The surface that this binder covered was built mostly from loops, with a few short stretches of helix, and it mixed exposed aromatic side chains with polar and charged ones. It belonged to a TlpA family protein disulfide reductase from a Saprospiraceae bacterium. Nothing was measured in a lab: every structure and outcome was a computed prediction.

The target sequence: MFKPLLLVFFLLPLFTWSQNDFKPLVLDYTTLAPMLEKNNDTIYLINFWATWCKPCIEELPFFEQVRQDQFPTPVQVILVSLDFRNQLDSKLIPFLKENKIKSKVVVLDDSDANSWIDKIDPRWSGALPATIVYKNEDKRFFPDGFQSYEAVKEVLVSF

The starting design, a 66-residue minibinder: QEEVYDEEEEEIFEMMIAMLQFLQDRLNNGPDDSPEEREFLRRLIRMLFIIILNYEEYVEERHRRQ

Computed backbone of the complex, before any changes:
Amino acid sequence: MFKPLLLVFFLLPLFTWSQNDFKPLVLDYTTLAPMLEKNNDTIYLINFWATWCKPCIEELPFFEQVRQDQFPTPVQVILVSLDFRNQLDSKLIPFLKENKIKSKVVVLDDSDANSWIDKIDPRWSGALPATIVYKNEDKRFFPDGFQSYEAVKEVLVSF
Amino acid sequence: QEEVYDEEEEEIFEMMIAMLQFLQDRLNNGPDDSPEEREFLRRLIRMLFIIILNYEEYVEERHRRQ
């Protein structure tokens, strides 16, 4: 009575797991500008921030909470980073992963900053943080950081 | 792909960013600043931000010629 010993190697498929390593899209102002002017029934919260801006970082949890909450009018959060090209891999991307930022992030990389700062809002000095909240042509500008999620929510529900 | 800065270029870049962070913190945490002082800080922040952007272009152009 012989049982042949069958050596079964399960060859695990060597597949390169294409992890979705989300590298933020890097835009110039011309490419960003349509995102500031959508004419649909969605409220857009556009936050200008950077990893070198401490008060920007401190308020990010409020915008992540907006993304998770439900509102009578749909709300989209777009985080526009002003981090420099030389620091995207060393600072921005590690920060987004470590802090589990789930909102849409884009990088504005355009050296003509005197022009695009004024085009984004004439009240904007270029200092961070700065937030635009808009729905269609109703556009509101907030040059200082928010102190709480409730402060952000009050703006959003007022549309 | 990020440009590879040499050691001196990286030091200059990091120093300018540290100054930008300092000015941003000064603007946000200056308890007794007048409107005029705040406006001056905002102008400095804007100028320094633009200087850093121009420095990045300078470094890229310098290395592109190589």

The binder's first helix lay across the target's W52 and F84. Its second helix placed F49 among the target's W52, L82, F84, A113 and W116, with charged side chains nearby. In each round, a script made replacements in the best binder so far, the parent sequence.

Round 1 changed I to V at position 17 and E to V at position 56, and binding was predicted to be comparable. The shorter V17 kept the target's W52 and F84 but no longer reached Q87. V56 stayed beside the target's R85 and N86 without the glutamate's hydrogen bonds to their backbone, which suggested that those bonds were dispensable here. The parent sequence stayed.

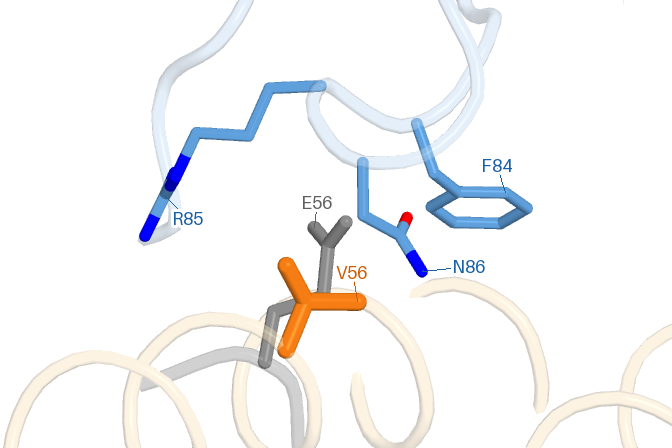
E to V at position 56 beside the target's F84, R85 and N86, with the old side chain gray, the new one orange and target residues blue. The close-ups each come from a single predicted structure, whose polar contacts are dashed; the text counts only contacts that most of the models share.

In round 2, E to K at position 3, L to N at position 20 and Q to E at position 24 rendered the binder less sticky in the prediction. The pose shifted, and K3 had no stable partner. Polar N20 left the target's W52 and F84, while E24 lost the backbone hydrogen bond to L128, bonding to S125 and sitting near the like-charged D144. Lost hydrophobic cover and repulsion may both have mattered. The variant was dropped.

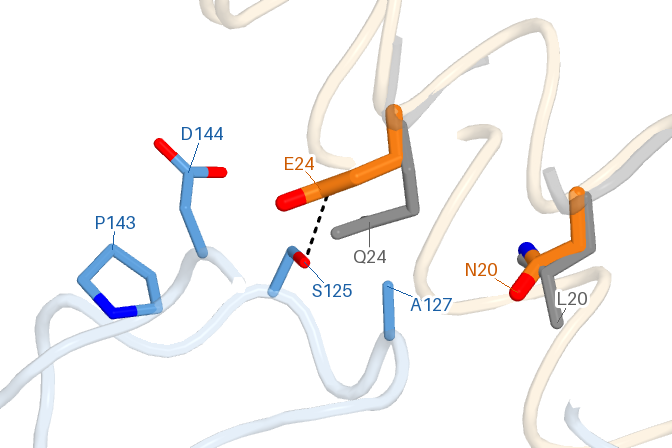
Q to E at position 24 and L to N at position 20 near the target's S125, A127 and D144, with the old binder overlaid on the new pose.

Round 3, with Q to L at position 21 and F to L at position 49, gave a far weaker predicted binder. The pose moved again. L21 traded the target's W52 for P55, and L49 left the phenylalanine's hydrophobic pocket for G126. Neither replacement could be blamed alone, and neither was kept.

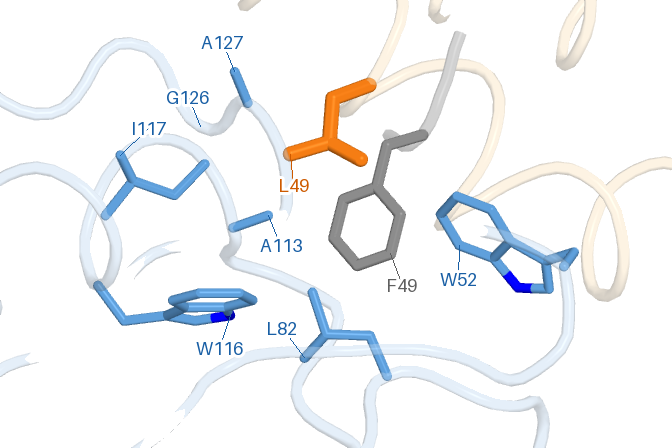
F to L at position 49, with the target's W52, L82, A113, W116 and G126.

In round 4, E to P at position 7 and N to M at position 28 left the binder stronger, as modelled. Position 7 had no lasting target contact either way. The longer, nonpolar M28 kept the target's P55 and added P129 and D144. That was a plausible source of the gain, although the proline might have acted on the helix. Both entered the parent sequence.

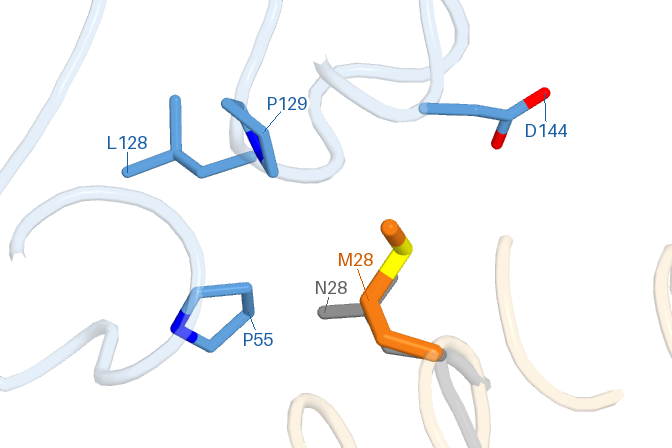
N to M at position 28, with the target's P55, L128, P129 and D144.

Given round 5's Q to M at position 24, I to R at position 52 and E to L at position 56, expected binding was greatly diminished. M24 touched the target's W52, A127 and L128 but gave up the hydrogen bond to L128. R52 put a charge beside the target's F84, and L56 lost the backbone bonds to R85 and N86. The effects could not be separated, and the set was discarded.

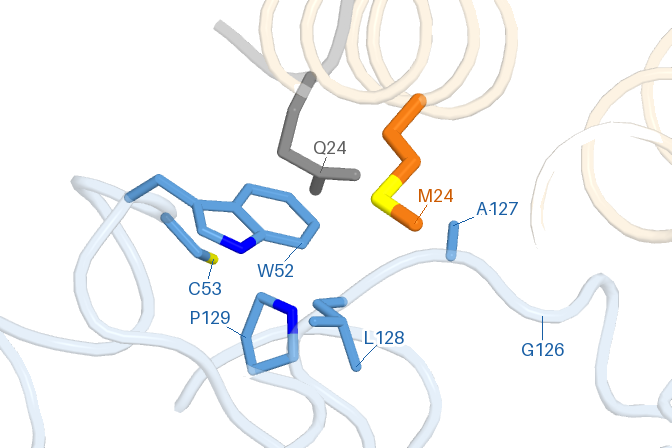
Q to M at position 24, with the target's W52, A127 and L128.

When round 6 changed Q to E at position 21, Q to N at position 24 and F to L at position 49, binding was predicted to be similar. E21 still touched the target's W52, and N24 kept the bond to L128 while adding W52. L49 retained only the target's F84, so leucine there did not always mean a large loss. The parent sequence was unchanged.

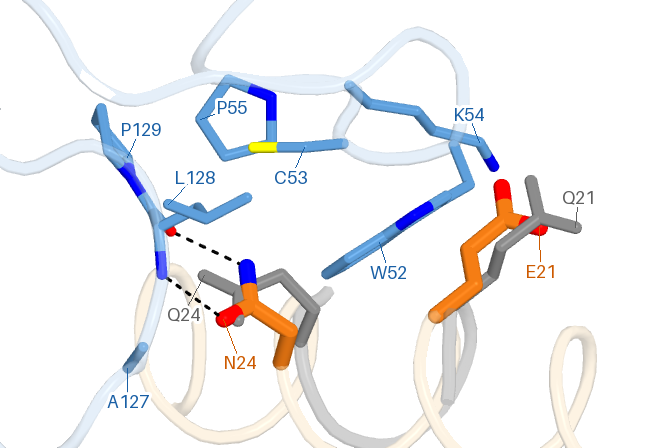
Q to N at position 24 and Q to E at position 21, with the target's W52, P55 and L128.

In round 7, E to Q at position 2 and L to M at position 27 made the modelled binder much less sticky. Q2 moved its hydrogen bond from the backbone of the target's D89 to that of R85, shedding a like-charge pairing, and M27 settled against A127. These contacts did not explain the drop. Both were rejected.

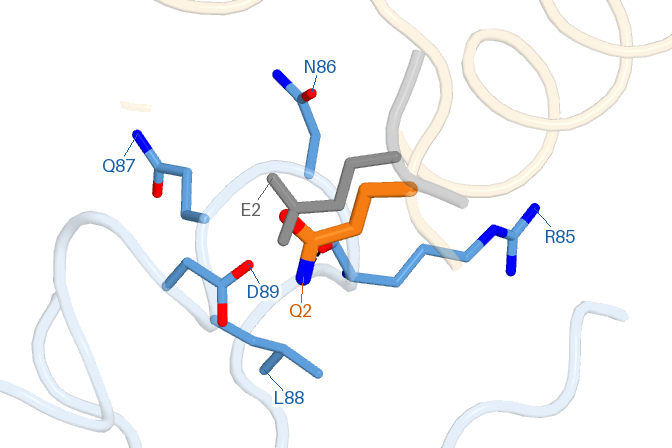
E to Q at position 2, with the target's R85, N86 and D89.

Round 8's variant, E to W at position 56, was predicted to bind far more weakly. Tryptophan touched only the target's N86, losing F84 and R85, and the binder's Y5 and L53 lost contacts too. Since valine had been tolerated in round 1 without the hydrogen bonds, bulk seemed the likelier problem. The glutamate stayed.

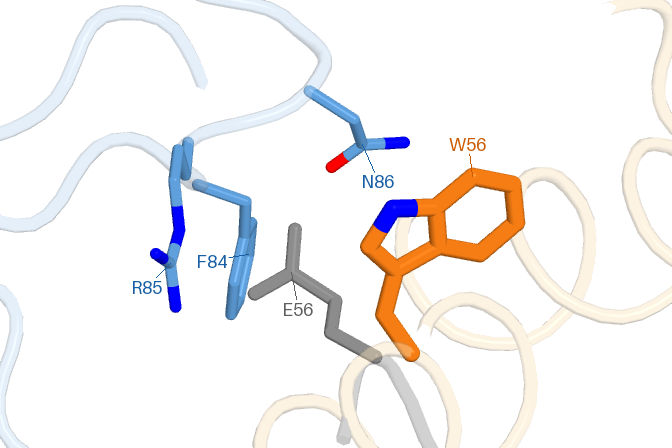
E to W at position 56, with the target's F84, R85 and N86.

In round 9, M to L at position 47 left an equally good predicted binder. Neither side chain made sustained contact with the target, so a neutral result for this conservative swap made sense. It was not carried forward.

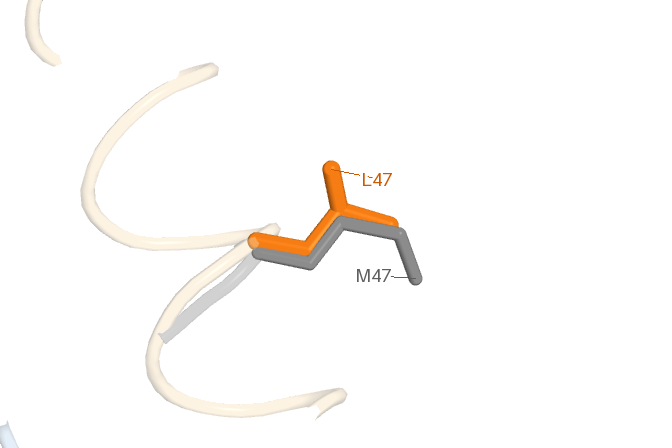
M to L at position 47, with no target residue close enough to draw.

Given Q to N at position 24 alone, in round 10, the expected binding improved. The shorter amide kept its hydrogen bond to the backbone of the target's L128 and gained W52, while the binder's M28 exchanged D144 for A127 and L128. The helix probably seated more snugly. By inference, round 6's other replacements had together cancelled this benefit. N24 joined the parent sequence.

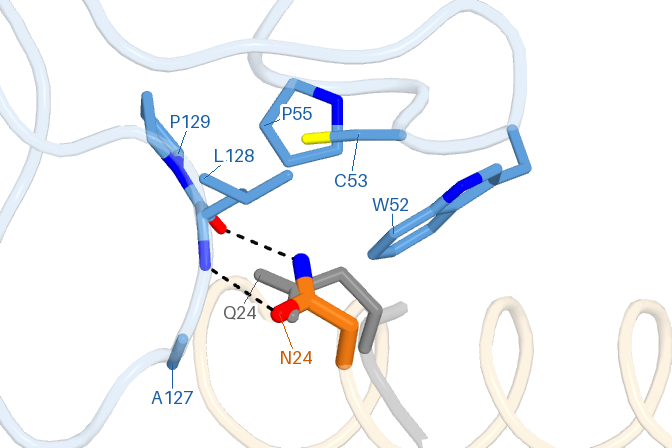
Q to N at position 24, with the target's W52, A127 and L128.

With E to A at position 11 and I to L at position 17 in round 11, binding was predicted to be much the same. Position 11 stayed out of the interface, and L17 met the same target residues as isoleucine: W52, F84 and Q87. Either hydrophobic shape seemed to fit, and the parent sequence stood.

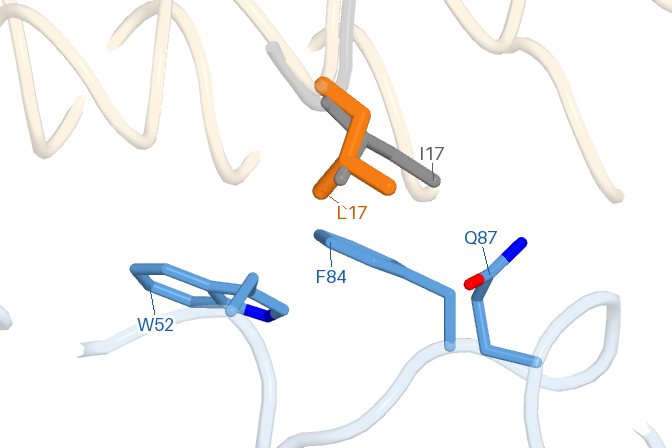
I to L at position 17, with the target's W52, F84 and Q87.

In round 12, E to Q at position 10, F to L at position 13 and N to M at position 29 rendered the binder stickier in the prediction. Q10 hydrogen-bonded to the target's N86, which the glutamate had only grazed, and L13 kept N86 but released F84 and Q87. M29 lay against the target's K54 and P55, and the binder's D25 gained a bond to the K54 backbone. The credit could not be divided, and all three were adopted.

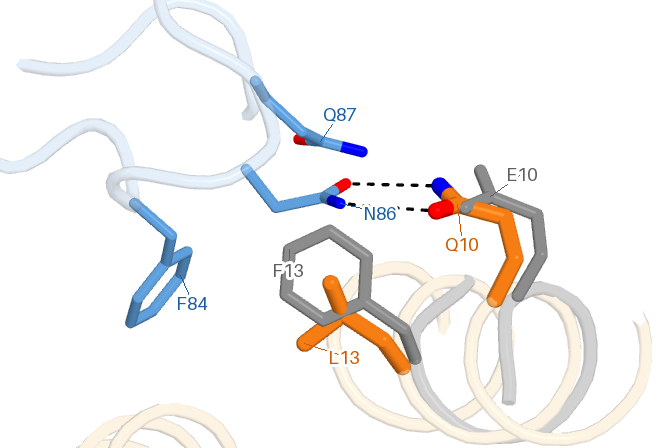
F to L at position 13 and E to Q at position 10, with the target's F84, N86 and Q87.

Round 13 combined I to V at position 17, I to Y at position 52 and E to W at position 56, producing a much weaker predicted binder. V17 lost the target's Q87, Y52 hydrogen-bonded to N86, and W56 again lost F84 and R85. The binder's Y5, Q10 and L13 all let go of N86, perhaps crowded out by the new rings. Nothing was kept.

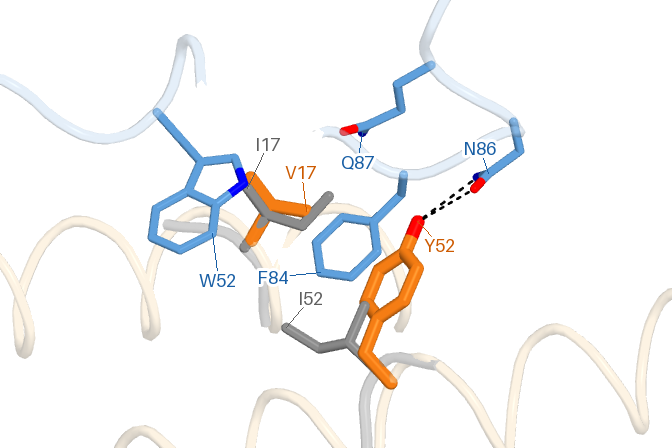
I to V at position 17 and I to Y at position 52, with the target's W52, F84, N86 and Q87.

In round 14, I to K at position 17 and L to N at position 20 left the binder far weaker by prediction. The complex could not be modelled reliably, so no new contacts could be read. Both original side chains had covered the target's W52 and F84, rings that probably suited charged or polar partners poorly. The parent sequence remained.

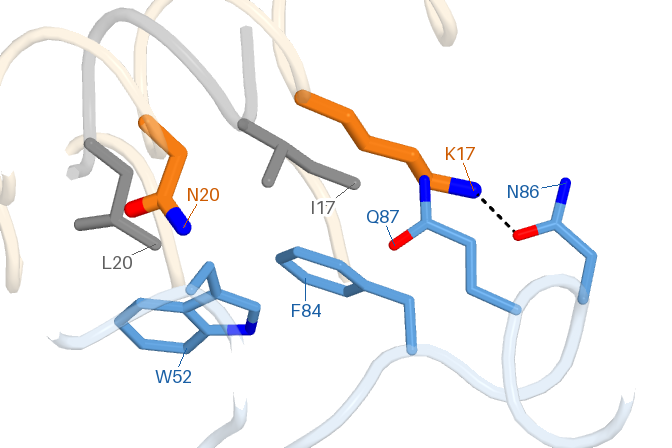
I to K at position 17 and L to N at position 20, with the target's W52, F84 and Q87.

Given round 15's N to D at position 24 and R to Q at position 46, expected binding fell sharply. D24 left the target's W52 and L128 to bond with the K54 backbone. Q46 kept the target's I117 and bonded to the S125 backbone, but lost the arginine's hydrogen bonds to N114 and its salt bridge with D118. Either loss could have been costly, and the pair was dropped.

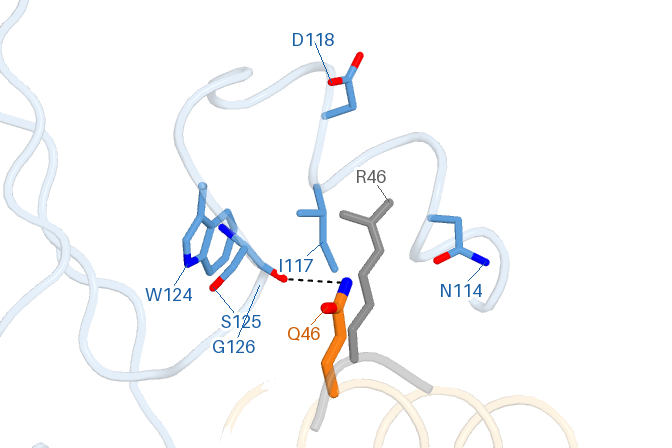
R to Q at position 46, with the target's N114, I117, D118 and S125.

When round 16 changed only I to Y at position 52, binding was predicted to be poorer. Tyrosine kept the target's F84 and added a hydrogen bond to N86, but the binder's Q10 and L13 lost N86, and F49 lost the target's W52. The new bond apparently did not repay that disturbance, so isoleucine stayed.

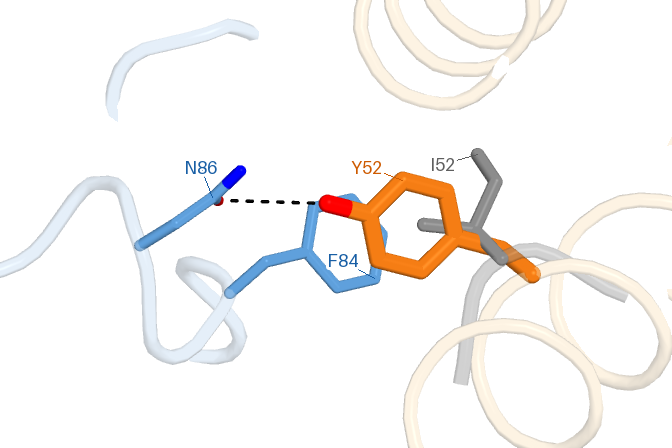
I to Y at position 52, with the target's F84 and N86.

In round 17, M to F at position 28 made the modelled binder no more or less sticky. The ring kept the target's P55, A127, L128 and P129 and added D144, suggesting that either large nonpolar side chain covered this patch adequately. Methionine was retained.

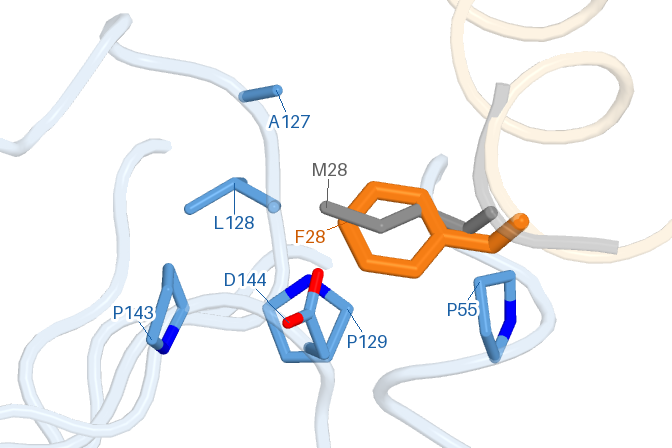
M to F at position 28, with the target's P55, A127, L128, P129 and D144.

The best design was therefore the one from round 12, carrying P7, Q10, L13, N24, M28 and M29. It was predicted to bind far better than the start, with a confidently modelled interface.

Its sequence: QEEVYDPEEQEILEMMIAMLQFLNDRLMMGPDDSPEEREFLRRLIRMLFIIILNYEEYVEERHRRQ

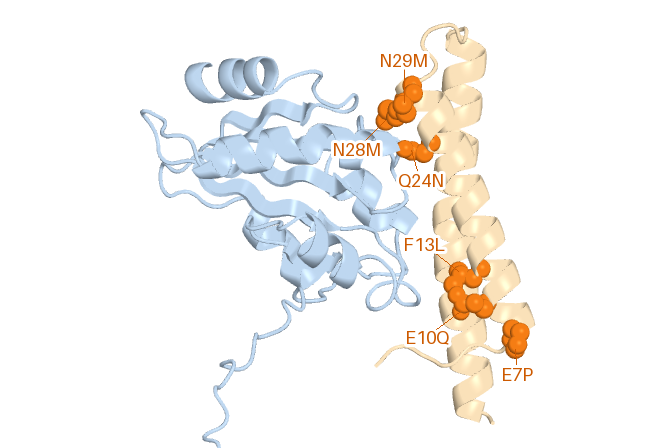
The whole final complex, with the target pale blue, the binder pale orange and side chains that differ from the start as orange spheres.

For this target, the predictions favored hydrophobic cover over W52 and F84, supplied by isoleucine or leucine at binder position 17, leucine at 20, phenylalanine at 49 and isoleucine at 52. The clearest single preference was asparagine at 24, bonding to the backbone of the target's L128. Methionine or phenylalanine at 28 suited the patch around the target's P55 and P129. The best design also had M29 against the target's K54, Q10 bonding to N86 and R46 paired with D118, though none was tested alone.

The predictions disfavored tyrosine at binder position 52 and especially tryptophan at 56, where glutamate or valine had fitted. On the less certain evidence of combined replacements, they also argued against polar or charged side chains at 17 and 20, an acid at 24, and giving up the arginine at 46.